# Shaping a minibinder for a GNAT acetyltransferase

The target is a GNAT-family acetyltransferase from Pseudomonadota. Its binding site spans a charge-rich helix, neighbouring proline-rich loops and several strands.

Target sequence: MITPIEFETPRLRLRQWQPKDRAPFAAVNADPRVMEFFPSSLDRSESDAIADRCEALIAERGWGFWATEIKGSGEFIGFVGLHVPIPELPFSPCVEIGWRLAHAYWGQGFATEAAQGALQVGFEGIGLSEIVSFTAARNRRSRNVMERLGMVEESATFEHPAVPAESLVREHCLYRLSRERWRALEQAS

Starting binder, 66 residues: MTKIEEALKLYKKKLEKAKDEGIPLKLVFAEVAEYIKDWSPEEKEEFYKEEDKIFMEVLKVYLYMQ

Folding the sequences together gives this model.
């Protein structure tokens, strides 16, 4: 058994999933504003399945998509973290960084703040040489977070193999961040 | 058939049964974790990568993490 990596940022705690997270996570996944660039929103059963999967991977690896909560109140606001995506992606194998936060917590820098902590875990804790991120090309909000993290957009898009061929969200952008670039950005800030 | 392929077949079968019968998914993950507990870290990682594909296929859930 591996002790999960957990960490804090100025306002947030990134931690292993708890039973109490399921209800608020289901509310996140049912929100059409949050799920705009996904093929569909999720019901409670689908949402719980994702939480169970994320929890299991953190238990096995020590890291993953962490439950994210506000320090002080303890309120769950979504997840932020690292994941190994499916091998069928044209740029696999890789480790991705990703996030999904409740709409009420958008526009406050929370995704960027948590993701900066996750990058440090990935590059210095795990020792990764590169971290990627990808999202539907139309998801300007998530792409803005990637750019604020200093990630560099690849010129070519790709079609996500798990998204139906006719979907408006099938085309994805890919961003990359090397450990060397990350260290340089950290030095300059 | 490799031991990884055998484990993935077991996982898929258990996951399909859990979906059909309403069995908590945490029990499926626990059983699979016990099955592979003595595998090397490299073998486990190879399993985990394929496990997500089966998860999405069986449960019809799209894992987009943005």
């Amino acid at each position: 058994m591996i002790t999960p990596i957990e960490f804090e940022t100025p306002r947030l705690r990134l931690r292993q999933w708890q039973p109490k997270d399921r209800a608020p996570f289901a509310a996140v996944n049912a929100d059409p504003r949050v799920m705009e660039f996904f093929p569909s929103s999720l019901d409670r059963s689908e949402s719980d399945a994702i939480a169970d999967r994320c929890e299991a991977l953190i238990a096995e690896r020590g890291w993953g998509f962490w439950a994210t909560e506000i320090k002080g109140s303890g309120e769950f606001i979504g997840f932020v973290g690292l994941h190994v995506p499916i091998p069928e992606l044209p740029f696999s194998p890789c480790v991705e960084i990703g996030w999904r936060l409740a709409h009420a917590y958008w526009g406050q820098g929370f995704a960027t703040e948590a993701a900066q902590g996750a990058l440090q875990v990935g590059f210095e804790g795990i020792g990764l040489s590169e971290i990627v991120s990808f999202t539907a090309a139309r998801n300007r909000r998530s792409r803005n977070v990637m750019e604020r993290l200093g990630m560099v957009e690849e010129s070519a898009t790709f079609e996500h193999p798990a998204v139906p061929a006719e979907s408006l969200v099938r085309e994805h952008c890919l961003y990359r961040l090397s450990r060397e670039r990350w260290r340089a950005l950290e030095q300059a800030s | 058939m490799t031991k990884i392929e055998e484990a993935l077949k077991l996982y898929k079968k258990k996951l399909e049964k859990a979906k059909d019968e309403g069995i908590p998914l945490k029990l499926v993950f626990a059983e699979v974790a016990e099955y592979i507990k003595d595998w090397s870290p490299e073998e486990k990682e190879e399993f985990y990568k394929e496990e997500d594909k089966i998860f999405m296929e069986v449960l019809k859930v799209y894992l987009y993490m943005q």

All structures and binding outcomes here are computer predictions, not measurements. Each step alters the parent sequence, meaning the best design so far, and its changes are dropped unless stated otherwise. Residues belong to the binder unless labelled as the target's.

## The tail and the helical face

Q: Step 1 is E51D/V61L/L63A/Q66R. E51 pairs with target R53, while tail residues V61 and L63 touch target E46 and I50, and Q66 hydrogen-bonds to the target's strands. Where does predicted binding stand against the parent sequence?

A: Far behind, with no reliable placement. Lost tail packing may contribute, but no change is isolated.

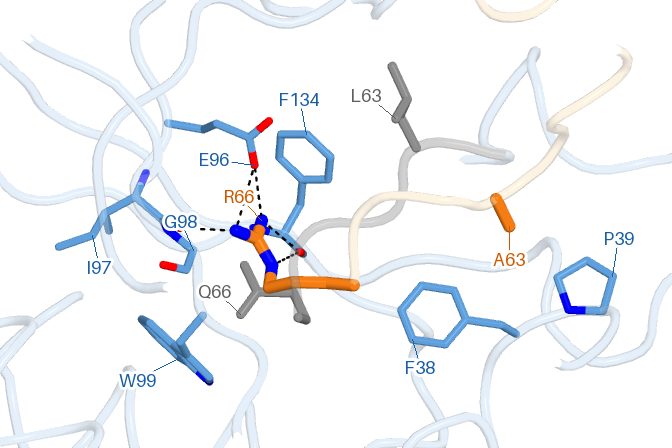
Q66R and L63A near target I97, W99 and F134, with old side chains gray, new ones orange and target residues blue. Here and below, any dashes link polar atoms that lie close in one sampled model; the text goes by what most predictions agree on, which may be fewer bonds.

Q: Step 2 is Y48A/E51I/D52S/F55Y, in helix 3. Y48 lies against target L57, E60 and R61, and the other three contact target R53. What happens to the complex's predicted strength?

A: It falls sharply, and no clear binding mode emerges. Removing an aromatic ring and two salt bridges probably strips away too much.

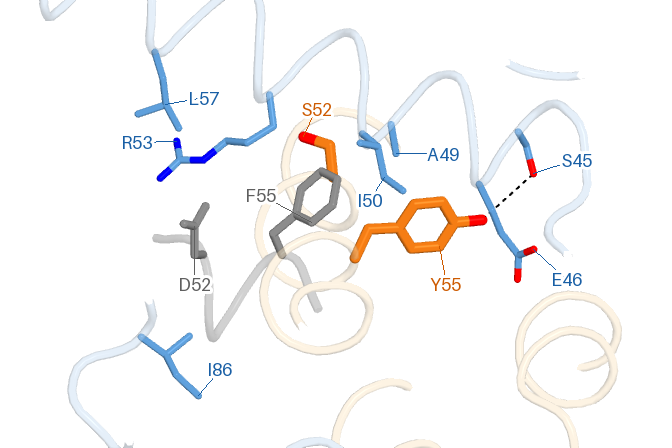
F55Y and D52S near target A49, I50 and R53.

Q: Step 3 is L25E/F29Y/E45Q/L59E. L25 rests on target A49, which L59 grazes; F29 covers target D52, R53 and A56; E45 pairs with target R61. Is predicted binding stronger or weaker?

A: Much weaker, with no dependable pose. Two new carboxylates beside a nonpolar alanine may be costly.

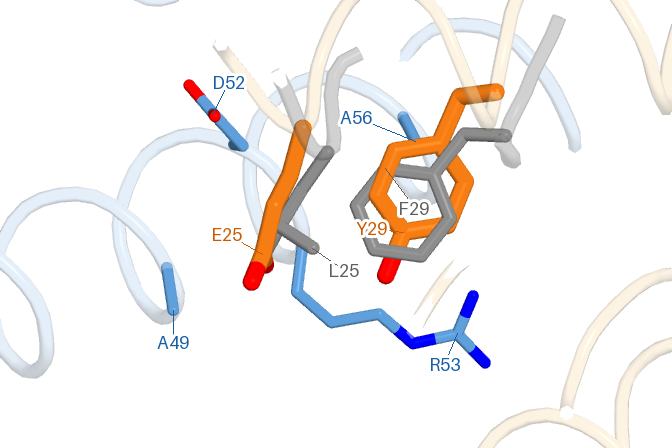
F29Y and L25E beside target A49, D52, R53 and A56.

Q: Step 4, D52W, replaces a helix 3 aspartate that pairs with target R53 and hydrogen-bonds to target H83. Where does the prediction place it?

A: Behind the parent sequence. Tryptophan lies against target R53, H83, P85 and I86, but this packing apparently cannot replace the polar bonds.

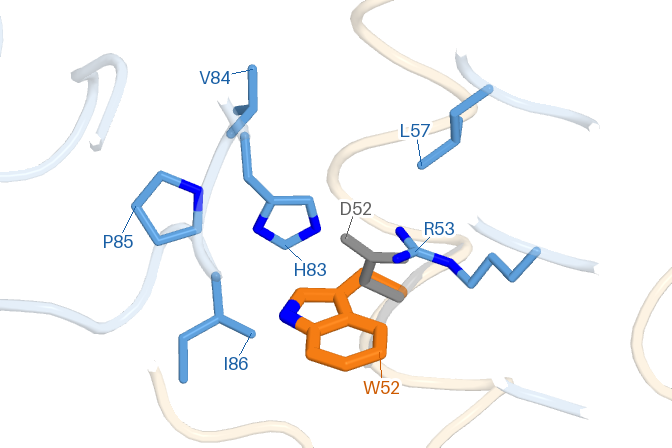
D52W among target R53, H83, P85 and I86.

Q: Step 5 is A33R/Y64S/M65Y/Q66V. A33 in helix 2 grazes target E60, Y64 and M65 brush target R100, and Q66 bonds to target I97, S133 and F134. What does this do to the modelled complex?

A: It weakens it. R33 meets target E60, Y65 meets target F134, and V66 touches target G98, W99 and T135. Valine lacks glutamine's hydrogen-bonding amide, one possible cause.

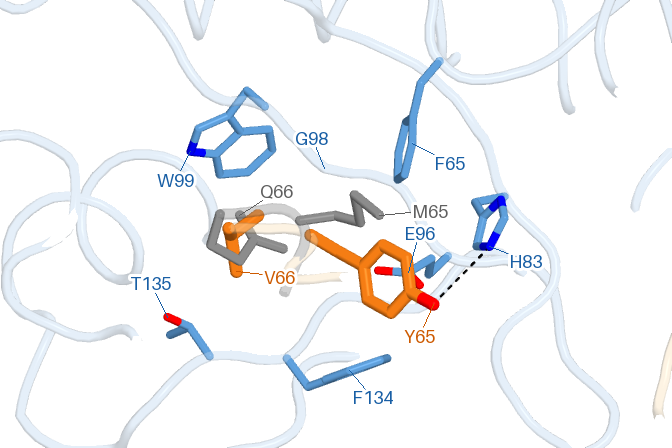
Q66V and M65Y near target G98, W99, F134 and T135.

Q: Step 6 is K26S/F55K/L59W/Y64H. F55 sits on target A49 and R53, while the others make only glancing contacts. Should we expect a stronger or weaker binder?

A: The prediction is far weaker, without a settled pose. Lysine at 55 could repel target R53.

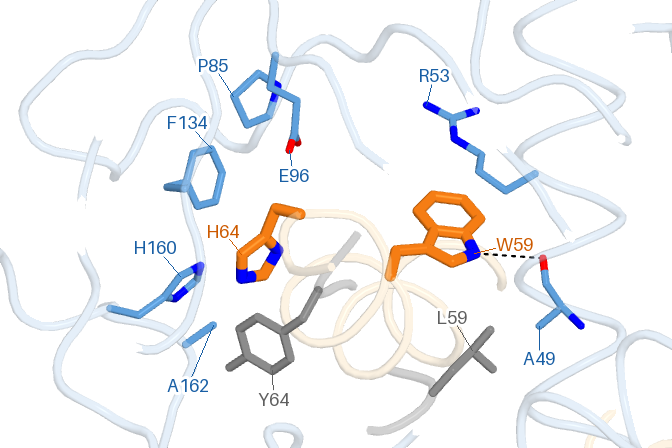
Y64H and L59W near target A49, R53 and E96.

## Helix 2 and the rim

Q: Step 7 is K26S/L27V/W39F/E51F. K26 skims target D52, L27 and W39 have no lasting target contact, and E51 pairs with target R53. Where does computed binding stand?

A: Far behind the parent sequence, with placement uncertain. The cause could be the lost polar contact or disturbed packing within the binder.

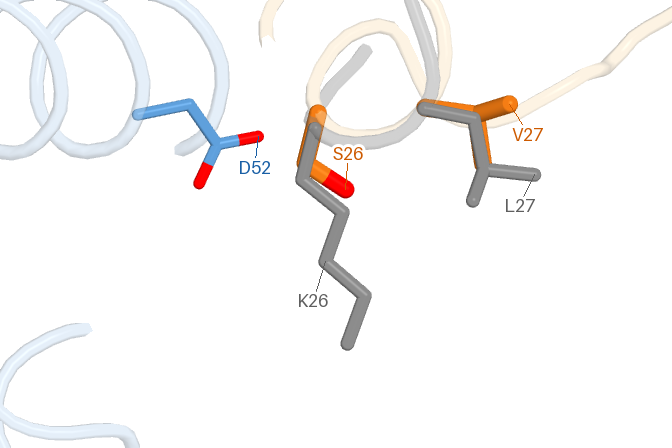
K26S and L27V laid onto the parent's pose, with target D52.

Q: Step 8, A33K, lengthens the residue that grazes target E60. What does it do to predicted binding strength?

A: It reduces it greatly, although K33 forms a salt bridge with target E60. Distant Q66 loses its bond to the backbone of target F134, but the contacts do not clearly explain so large a drop.

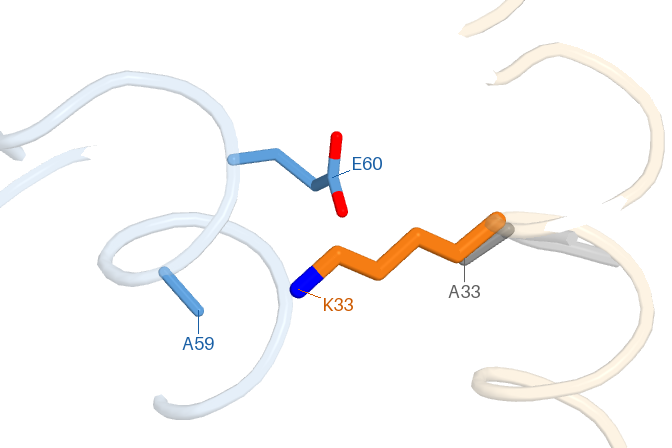
A33K beside target A59 and E60.

## Helix 3, between the target's helix and loops

Q: Step 9, M56L, replaces a methionine lying against target I86 and A162. Is modelled binding stronger or weaker?

A: Stronger, and M56L joins the parent sequence. Leucine only brushes target A162, and Y62 loses contact with target P164. However, E50 no longer sits near target E88, so reduced repulsion may explain the gain.

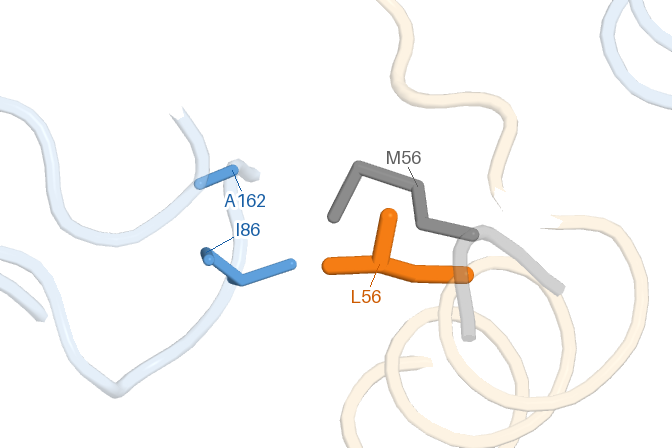
M56L beside target I86 and A162.

Q: Step 10 is K26R/E45K/E51T/F55V. K26, E45 and E51 form salt bridges with target E55, R61 and R53 respectively, and F55 covers target A49 and R53. Where does the prediction put this variant?

A: Far behind the parent sequence, with no convincing pose. Reversing the charge at 45 and shrinking 55 are both plausible causes.

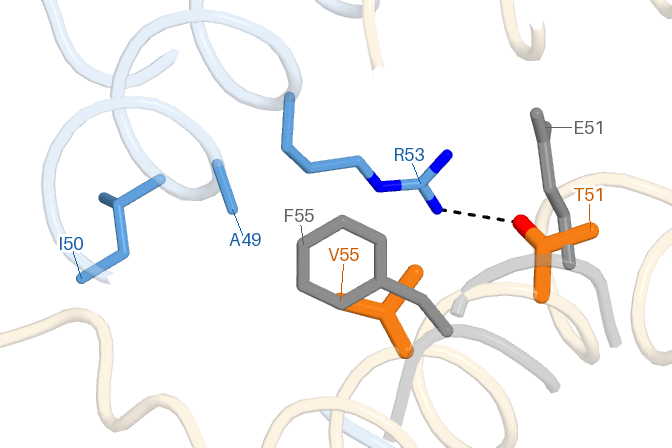
F55V and E51T near target A49, I50 and R53.

Q: Step 11 is D20K/Y48W/K49M/E51Q. D20 in helix 1 has no regular target contact, Y48 covers target L57, E60 and R61, K49 touches target V84, and E51 pairs with target R53. What happens to the modelled complex?

A: It becomes much stronger, and all four changes enter the parent sequence. W48 keeps tyrosine's partners, including a hydrogen bond to target E60. M49 reaches target V84 and P87, Q51 hydrogen-bonds to target R53, and K20 stays uninvolved. A broader ring and a more hydrophobic loop contact probably help, though the credit cannot be divided.

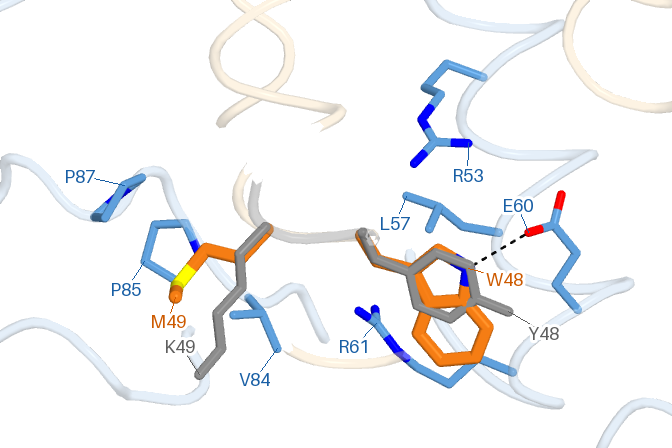
Y48W and K49M with target L57, E60, R61, V84 and P87.

Q: Step 12 is M49Q/E50Y/F55Y/Y64E. M49 touches target V84 and P87, E50 skims that proline, F55 covers target A49 and R53, and Y64 now meets target E96. Is predicted binding stronger or weaker?

A: Much weaker, with no trustworthy pose. Two hydrophobic contacts become more polar and an acid is placed near another, any of which could hurt.

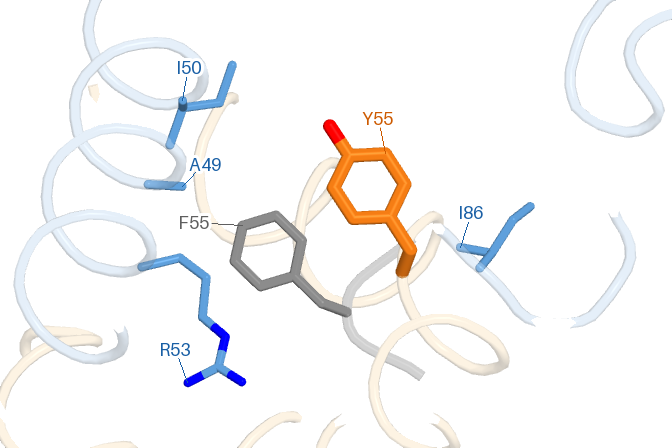
F55Y laid onto the parent's pose, near target A49, I50, R53 and I86.

Q: Step 13 is F55Y alone, adding a hydroxyl to the ring on target A49 and R53. Where does computed binding stand?

A: Far behind the parent sequence, and the binder finds no definite position. The site probably lacks room or a partner for the hydroxyl. This change could suffice to explain step 12, and may have contributed in step 2.

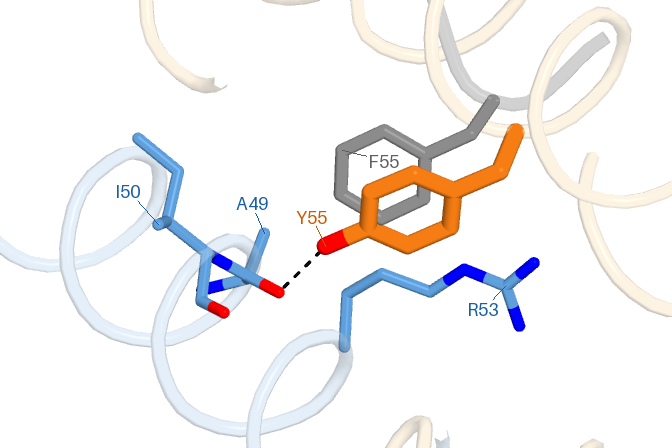
F55Y beside target A49, I50 and R53.

Q: Step 14 is K53R/F55A/Y64F/Q66Y. K53 pairs with target E88, F55 covers target A49 and R53, Y64 meets target E96, and Q66 bonds to target S133. What does this do to predicted strength?

A: It lowers it sharply. R53 keeps the salt bridge, but A55 loses touch with the target. The tail rearranges, bringing F64 to target I50, F65 and their neighbours, and Y66 to target F38, P39 and V163. The new packing apparently cannot offset the losses.

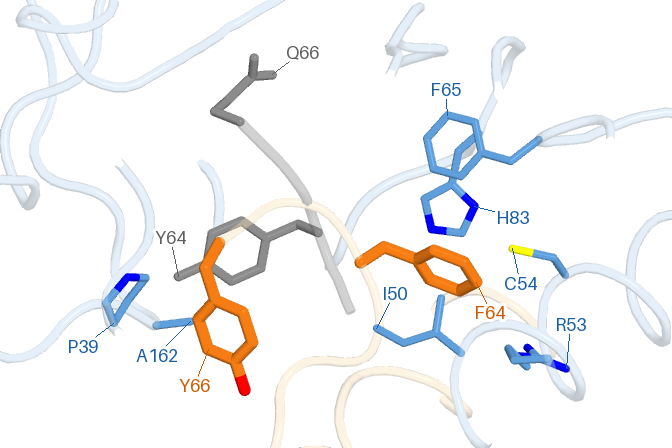
Q66Y and Y64F near target P39, I50 and F65, with the old binder laid onto the new pose.

Q: Step 15, M49Y, replaces the methionine on target V84 and P87. Is expected binding stronger or weaker?

A: Weaker. Tyrosine keeps both contacts and adds target P93, but W48 loses target L57. The rigid ring may nudge its neighbour out of place.

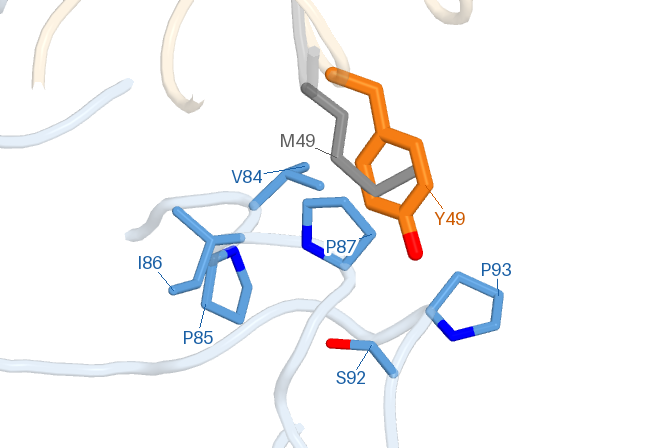
M49Y against target V84, P87 and P93.

Q: Step 16, W48Q, removes the ring spanning target L57, E60 and R61. Where does the prediction place it?

A: Behind the parent sequence. Glutamine hydrogen-bonds to target E60 and R61, but the packing disappears, as does the salt bridge from E45 to target R61. Broad surface seems to matter more here than extra hydrogen bonding.

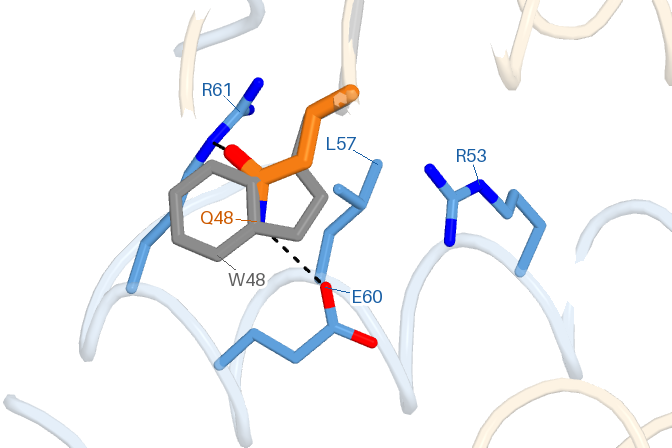
W48Q near target L57, E60 and R61.

Q: Step 17 is K26H/A33R/W48E/L56M. K26 pairs with target E55, A33 and W48 both touch target E60, and L56 brushes target I86 and A162. What happens to the modelled complex?

A: It weakens greatly, leaving no reliable pose. Glutamate at 48 gives up the ring and may repel target E60, though the other changes could also matter.

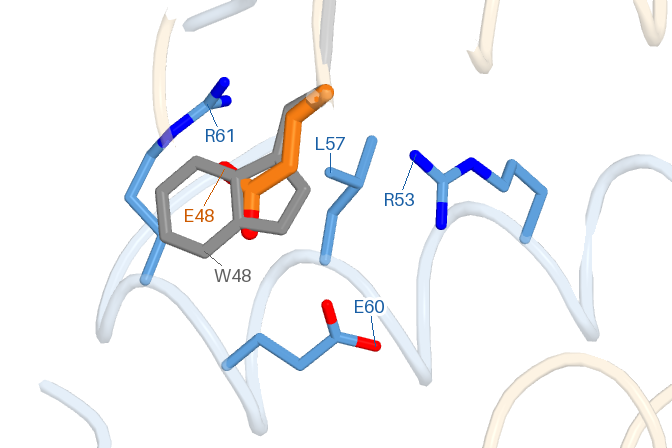
W48E laid onto the parent's pose, near target L57, E60 and R61.

## The whole interface

The best design comes from step 11. It carries D20K/Y48W/K49M/E51Q/M56L and is predicted to bind far better than the start.

Final sequence: MTKIEEALKLYKKKLEKAKKEGIPLKLVFAEVAEYIKDWSPEEKEEFWMEQDKIFLEVLKVYLYMQ

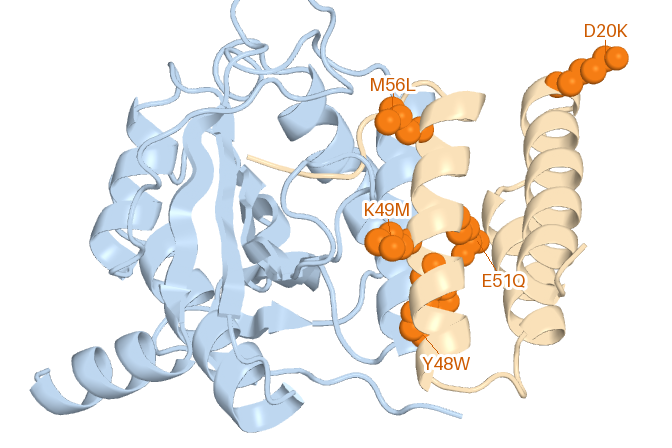
The final complex, with the target pale blue, the binder pale orange and side chains that differ from the start as orange spheres.

The predictions favor an interface carried by helix 3: a broad aromatic at 48 across target L57, E60 and R61, a flexible hydrophobic residue at 49 against target V84 and P87, phenylalanine at 55, and leucine over methionine at 56. Target R53 is the hub, met by F29, F55, a hydrogen-bonding Q51 and an acidic D52. The salt bridges from E45 and K53 and the hydrogen bond from Q66 persist, although none of these residues is changed alone.

The predictions disfavor tyrosine at 49 or 55, glutamine at 48, tryptophan at 52 and lysine at 33. Several of these add contacts yet lower computed binding, so a new interaction has to be weighed against what it displaces.